Biochemist: The target is cytochrome C from Cellvibrionales: MKYIYKLFFWFTLSLPLIDSCYAANINDGKDKAVACAGCHGVNGISRNPMWPNLAGQNSGYLSLQLRNFRDGKRINSIMNTLSKTLTNEDIDNLAAYYSSLR

The starting minibinder is: SRLRRLKRILKEIAKLQQENMEYSAEFQEKMQKLEEEQKKAGKGSPKPEEEIAERFLSLALEYGQRIVENQKKIEKLLES

In silico complex, binder last:
Amino acid sequence: MKYIYKLFFWFTLSLPLIDSCYAANINDGKDKAVACAGCHGVNGISRNPMWPNLAGQNSGYLSLQLRNFRDGKRINSIMNTLSKTLTNEDIDNLAAYYSSLR
Amino acid sequence: SRLRRLKRILKEIAKLQQENMEYSAEFQEKMQKLEEEQKKAGKGSPKPEEEIAERFLSLALEYGQRIVENQKKIEKLLES
């Protein structure tokens, strides 16, 4: 397999052309979602009408709203606080996780 | 019988789901009290914002861990 490294290197050069295409990781999102479960439900179904269901929501919408909460563009003291330390990777992983739920 | 086994599994899942509903209700009540404390604290309170934020996160993690633990038990029952 001495040339397989060069083939993988060639494919990695192609990957930077779609730099924003790193794959969100559902399992990492599930691990990160522990703090979210009390409000949004472990299955993404909230029992409180003040907090939205997240299960099946479009992942792009989830990512955008989490960034808006973190960055102060959308105001809610609880969500602003809980999202404050989330990285973009964390946000995309959470969005992938919740969007995969039904 | 297979039917009897299925009924036992579903009953155990329902019990775990009920526990999670109770945890969620306790958590929501405590979150509401903390929000009320935050509102009363306003600009006239000596409490720092970081202390209140840490209490929200600590509460969310405590109840989130209990709820996720029960969900893992449910998932194991569904695989059995």
């Amino acid at each position: 397999m001495k040339y397989i490294y060069k083939l993988f290197f060639w494919f990695t050069l192609s990957l930077p052309l779609i730099d924003s295409c790193y794959a969100a990781n559902i399992n990492d999102g599930k691990d990160k979602a522990v703090a979210c479960a009390g409000c949004h439900g472990v299955n993404g179904i909230s029992r409180n009408p003040m907090w939205p269901n997240l299960a099946g929501q479009n992942s792009g919408y989830l990512s955008l709203q989490l960034r808006n909460f973190r960055d102060g563009k959308r105001i809610n003291s609880i969500m602003n606080t809980l999202s404050k330390t989330l990285t973009n990777e964390d946000i995309d992983n959470l969005a992938a996780y919740y969007s995969s739920l039904r | 019988s297979r039917l009897r086994r299925l009924k036992r599994i579903l009953k155990e899942i329902a019990k775990l789901q009920q526990e999670n509903m109770e945890y969620s209700a306790e958590f929501q009540e405590k979150m509401q009290k903390l929000e009320e404390e935050q509102k009363k604290a306003g600009k006239g309170s000596p409490k720092p914002e970081e202390e209140i934020a840490e209490r929200f996160l600590s509460l969310a993690l405590e109840y989130g861990q209990r709820i996720v633990e029960n969900q893992k038990k449910i998932e194991k029952l569904l695989e059995s």

Structural biologist: Every structure and every change in binding discussed here is computed, not measured.

Biochemist: What do Q38N and A60L together do to binding?

Structural biologist: They are predicted to impair it, so both are dropped. Binder Q38 grazes target S77, and binder A60 sits just against target V34, A35 and L82. The candidate has no reliable docked position. Leucine may crowd that patch, but the mutations can't be judged separately.

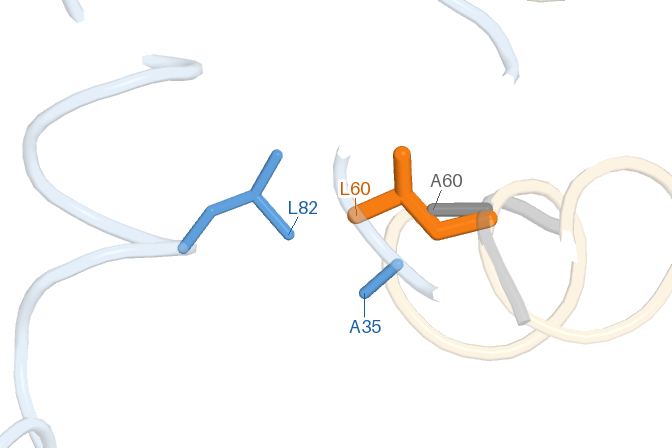
A60L overlaid on the parent's pose near target A35 and L82, with the old side chain gray, the new one orange and target residues blue. Throughout, dashed lines are the polar contacts of just the one model drawn; the description keeps to bonds found in a majority of the models.

Biochemist: Does A53M give the target a stronger partner than the parent?

Structural biologist: Yes, a stronger one in the prediction, and it becomes the parent. On the binder's second helix, alanine touches target T81, while methionine also reaches target K84, probably covering more nonpolar surface. Binder Q28 gains a hydrogen bond to the target's G38 backbone, and binder M31 meets target L82.

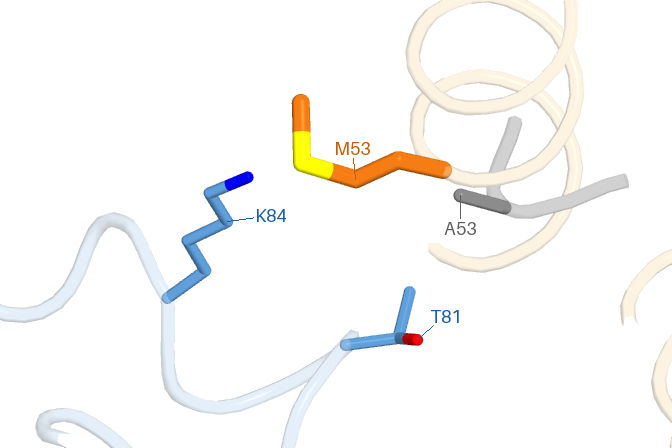
A53M with target T81 and K84.

Biochemist: Is E35D worth pursuing?

Structural biologist: Yes, it is expected to bind better and is carried forward. Both acids, on the binder's first helix, hydrogen-bond to target S77 and rest against target I78. The shorter one may hold that arrangement more easily, though its contacts look the same.

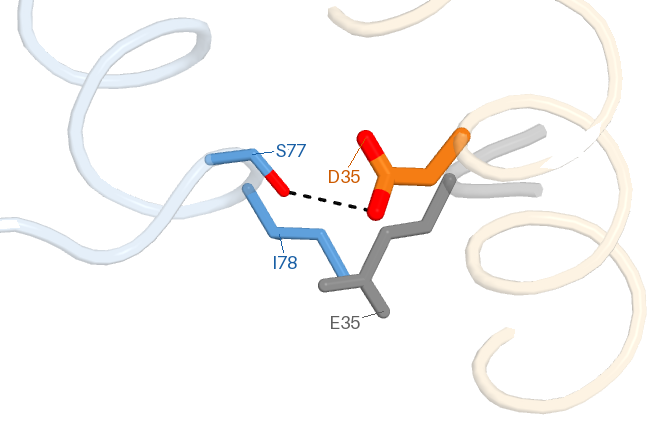
E35D with target S77 and I78.

Biochemist: S24G and binding?

Structural biologist: Predicted binding falls, so serine stays. Its hydrogen bond to the target's G38 backbone gives way to a faint touch. Glycine lacks the hydroxyl and may also loosen the first helix.

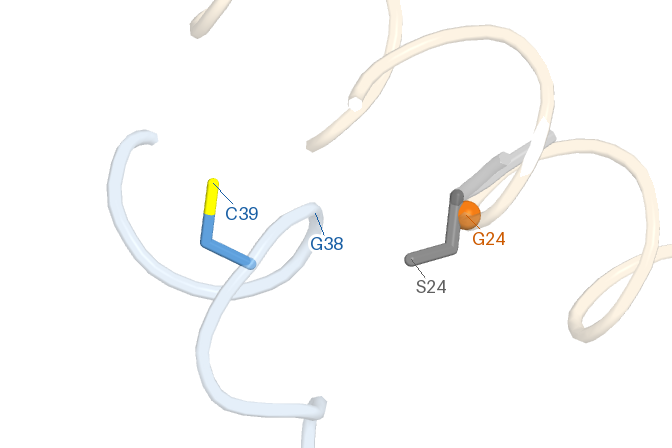
S24G with target G38 and C39.

Biochemist: Would D35Q make a stronger partner?

Structural biologist: No, a far weaker one as modelled, and aspartate stays. Glutamine keeps the hydrogen bond to target S77 and the contact with target I78, while binder M53 loses target T85. That hardly explains so large a drop. With glutamate also behind aspartate, I infer that both charge and shortness matter.

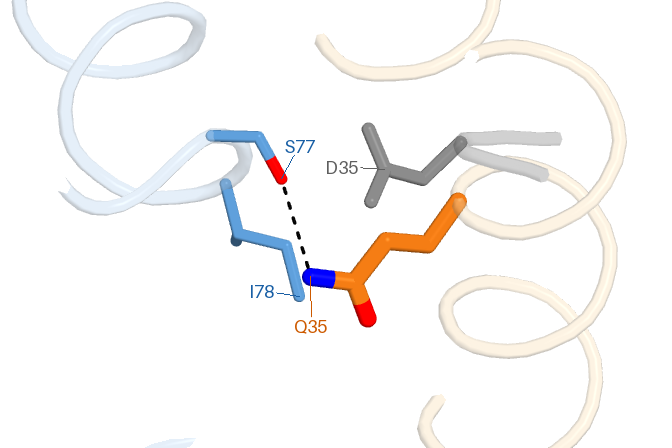
D35Q with target S77 and I78.

Biochemist: Is Q71M worth taking further?

Structural biologist: No, it is predicted to bind worse. Either side chain lies against V42 in a target loop, so the contacts don't say why methionine does less well.

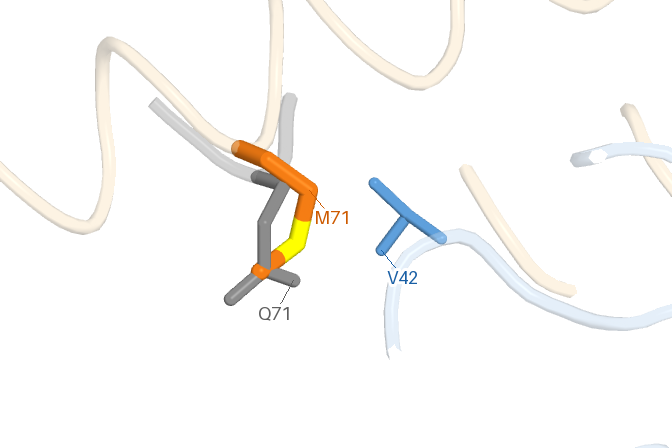
Q71M with target V42.

Biochemist: How does M31E affect binding?

Structural biologist: It severely impairs predicted binding and is discarded. The binder's methionine nestles against target I78 and L82, whereas the glutamate candidate finds no dependable pose. Burying a charge against those hydrocarbon side chains is probably too costly.

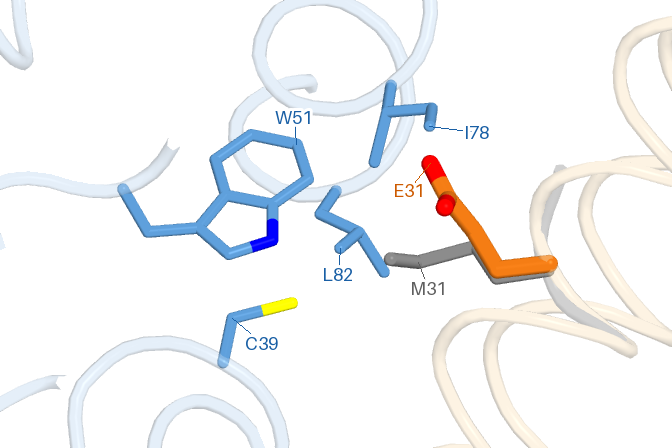
M31E overlaid on the parent's pose, with target C39, W51, I78 and L82.

Biochemist: Does the target get a stronger partner with Q65K?

Structural biologist: No, an equivalent one by prediction, so the parent stands. Glutamine and lysine both merely brush target V34.

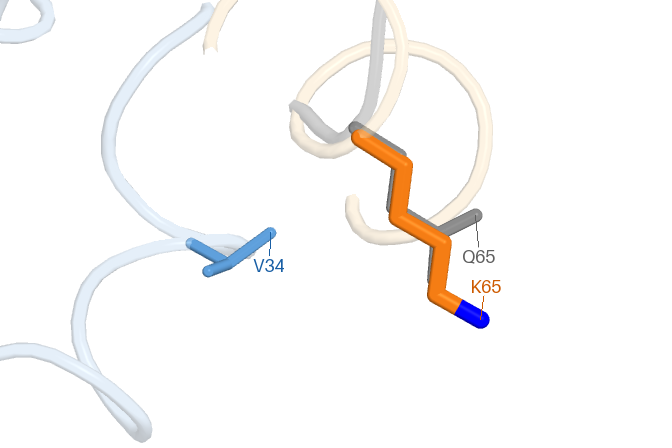
Q65K with target V34.

Biochemist: Is Q65V worth pursuing?

Structural biologist: Not for binding, which is computed to be about the same. Valine also only skims target V34. With amide, charged and nonpolar side chains faring alike, this binder position seems peripheral.

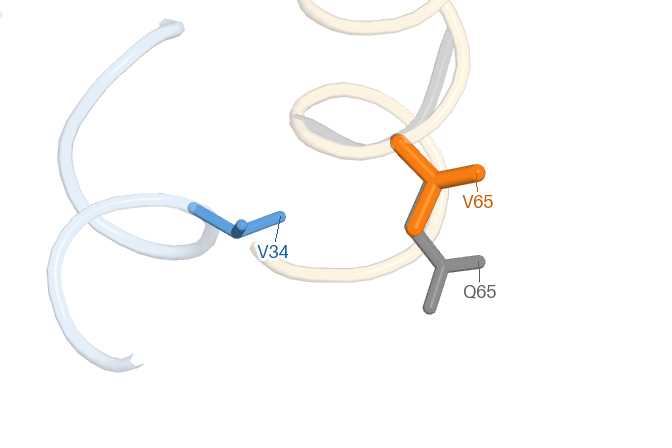
Q65V with target V34.

Biochemist: M21D with L57R, and binding?

Structural biologist: The pair improves it in the model, giving a new parent. Methionine hardly reaches target R47, but aspartate lies against it and forms a salt bridge. At binder position 57, leucine grazes target A35 and L82, arginine only L82. Binder F56 gains target I78 and L82, while binder S24 loses its hydrogen bond and binder M53 loses target T85. The charge pairing is a plausible cause, but neither mutation is isolated.

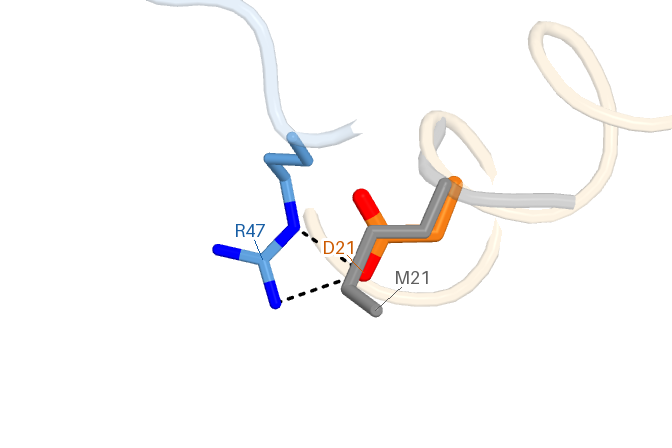
M21D with target R47.

Biochemist: Does I67M make a stronger partner than this parent?

Structural biologist: No, the prediction is about level, so it isn't adopted. Methionine keeps isoleucine's contacts with target A37 and V42 and adds target G38. Binder S24 regains its hydrogen bond, but binder Q28 leaves target W51, so the changes may cancel.

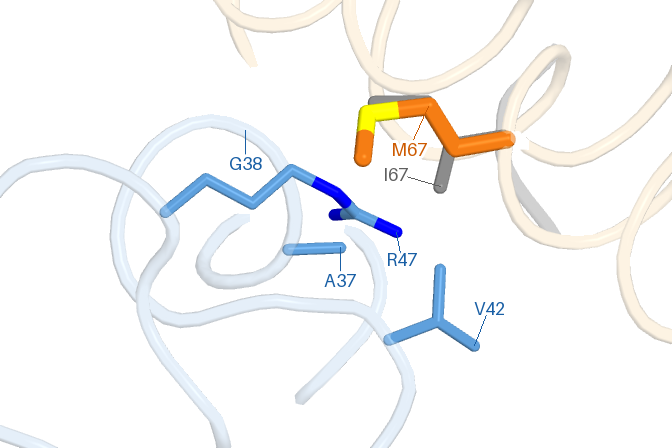
I67M with target A37, G38, V42 and R47.

Biochemist: Is the candidate with A60V and L61Y worth pursuing?

Structural biologist: No, it is expected to bind far worse. Both original residues touch target A35; valine still does, but tyrosine finds no lasting contact. Binder M53, F56 and I67 lose target K84, I78 and V42, respectively. Extra bulk may displace the second helix, though either mutation could be responsible.

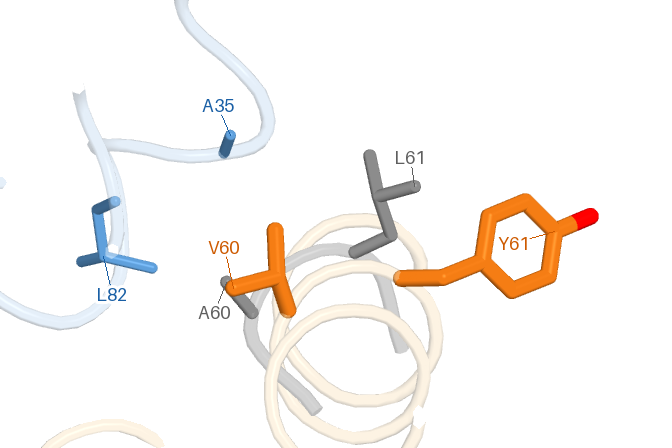
A60V and L61Y with target A35 and L82.

Biochemist: What about Q32K and binding?

Structural biologist: There is essentially no predicted effect, and glutamine stays. It only skirts target W51 and I78, and lysine makes no consistent contact, so little seems to be at stake.

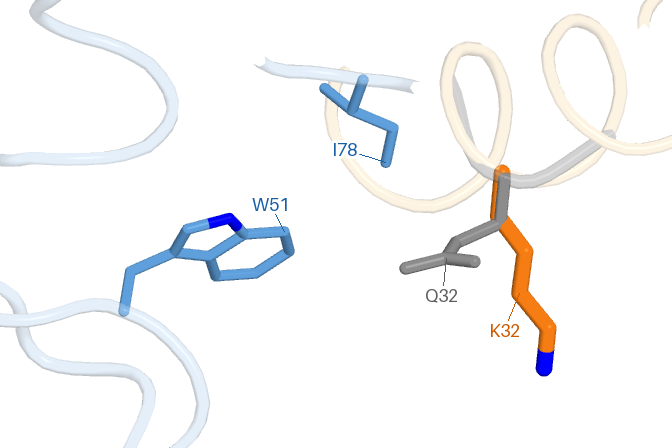
Q32K with target W51 and I78.

Biochemist: Does Q38R offer a stronger partner?

Structural biologist: No, a weaker one as computed, so it is set aside. Arginine keeps glutamine's hydrogen bond to target T81 and adds one to the target's S77 backbone. Binder S24 and Q28 gain contacts too, but binder F56 loses target I78 and L82. That lost packing may outweigh the gains.

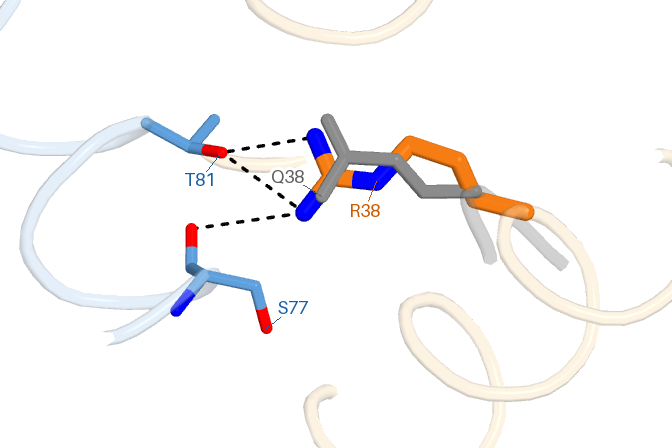
Q38R with target S77 and T81.

Biochemist: Are Q28K and I67V together worth pursuing?

Structural biologist: No, predicted binding is much worse. Binder Q28 hydrogen-bonds to target N48 and the target's G38 backbone; lysine keeps only its contact with target W51. Valine preserves isoleucine's contacts with target A37 and V42, while binder L61 shifts from target A35 to V34. I suspect the loss of the amide, which both donates and accepts hydrogen bonds, but the pair leaves that uncertain.

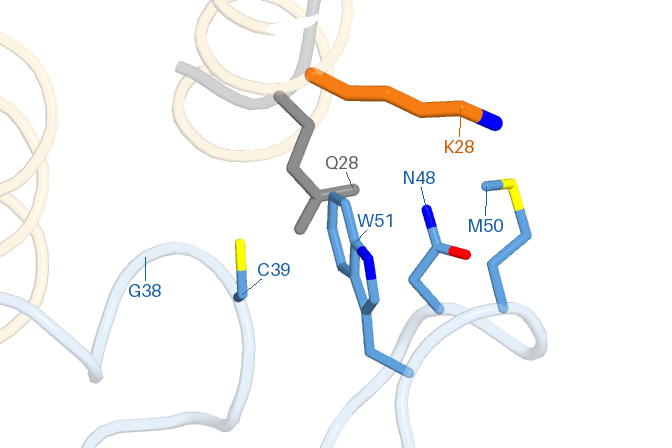
Q28K with target G38, C39, N48, M50 and W51.

Biochemist: What do M31L, F56M, Q65K and I67M together do to binding?

Structural biologist: They are predicted to improve it, and all enter the parent. Binder L31 retains target I78, and binder M56 retains target I78 and T81, though both give up target L82. Binder K65 still just grazes target V34, and binder M67 adds target G38. Binder S24 and R57 gain hydrogen bonds to the target backbone at G38 and T81, respectively. Binder Q28 trades target W51 for C39, and binder L61 leaves target A35.

Q65K and I67M were each neutral in earlier parents, which hints at a better fit around target I78, but the credit belongs to the combination.

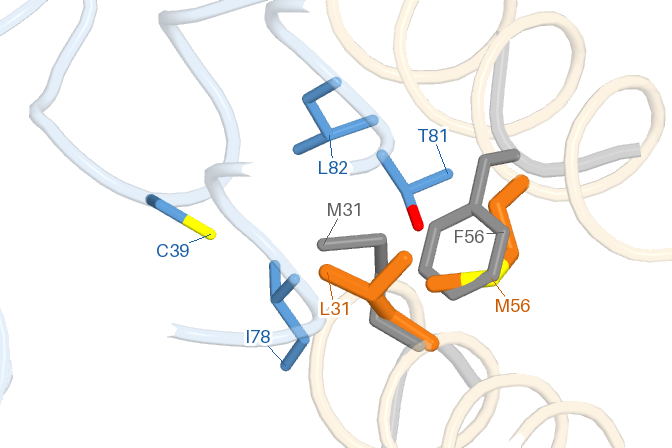
F56M and M31L with target C39, I78, T81 and L82.

Biochemist: Would D35F give the target a stronger partner?

Structural biologist: No, a weaker one in the model, so aspartate remains. The ring leans on target S77 and I78 but cannot make the hydrogen bond, and binder M56 loses target I78. Since glutamine kept that bond and still fared badly, the site seems to prefer a short acid specifically.

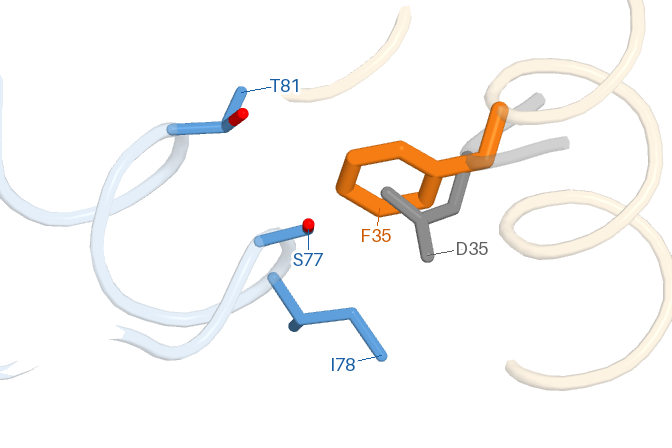
D35F with target S77, I78 and T81.

Biochemist: Is G64M worth pursuing?

Structural biologist: No, it is predicted to bind far worse, with no trustworthy pose. The binder's glycine lies close to target V34 and A37, where there is probably no room for a long side chain.

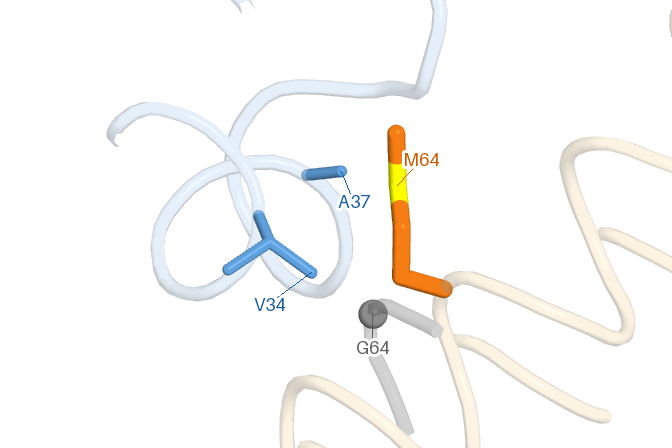
G64M with target V34 and A37.

Biochemist: And Q38R on the present parent: what happens to binding?

Structural biologist: The prediction is about unchanged, so glutamine stays. Its hydrogen bond to target T81 gives way to glancing contacts with target S77 and T81, and binder M56 loses target I78. The contacts don't explain why this costs so little, but arginine helps in neither parent.

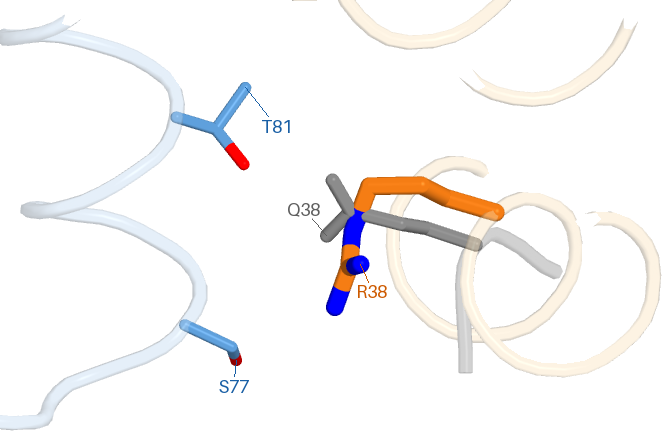
Q38R with target S77 and T81.

Biochemist: Which design comes out best overall?

Structural biologist: The one carrying M21D, M31L, E35D, A53M, F56M, L57R, Q65K and I67M. It has a confidently modelled interface and is predicted to bind far better than the start.

Its sequence is: SRLRRLKRILKEIAKLQQENDEYSAEFQEKLQKLDEEQKKAGKGSPKPEEEIMERMRSLALEYGKRMVENQKKIEKLLES

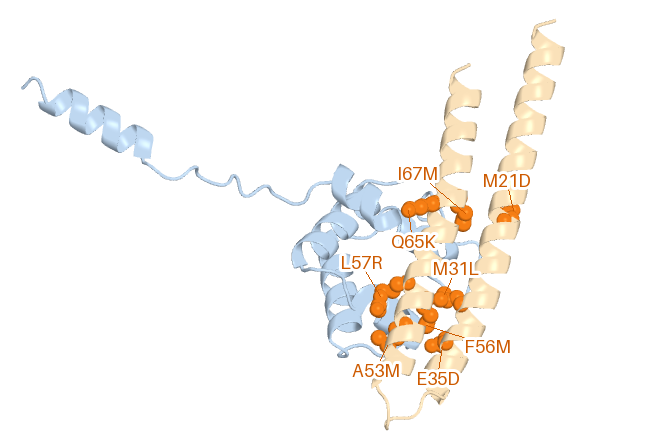
The whole final complex, with the target pale blue, the binder pale orange and side chains that differ from the start as orange spheres.

Biochemist: What does this target want from a binder?

Structural biologist: The predictions favor nonpolar side chains at binder positions 31, 53 and 56, covering target I78, T81 and K84, with methionine preferred to alanine at 53. Binder F27 covers target G38 and C39, while binder L61, M67, V68 and Q71 line the stretch from target V34 to V42.

Around that packing, they favor well-placed polar groups: serine at binder position 24 and glutamine at 28 for the target's G38 backbone, the latter also reaching target N48, aspartate at 35 for target S77, and glutamine at 38 for target T81. Binder D21, facing target R47, and binder R57, at the target's T81 backbone, are supported only as a pair.

Binder positions 32 and 65 look tolerant. The predictions argue against an acid at 31, glycine at 24, glutamine or phenylalanine at 35, methionine at 71 and bulk at 64. On evidence from paired mutations alone, they also discourage lysine at 28 and larger residues at 60 and 61.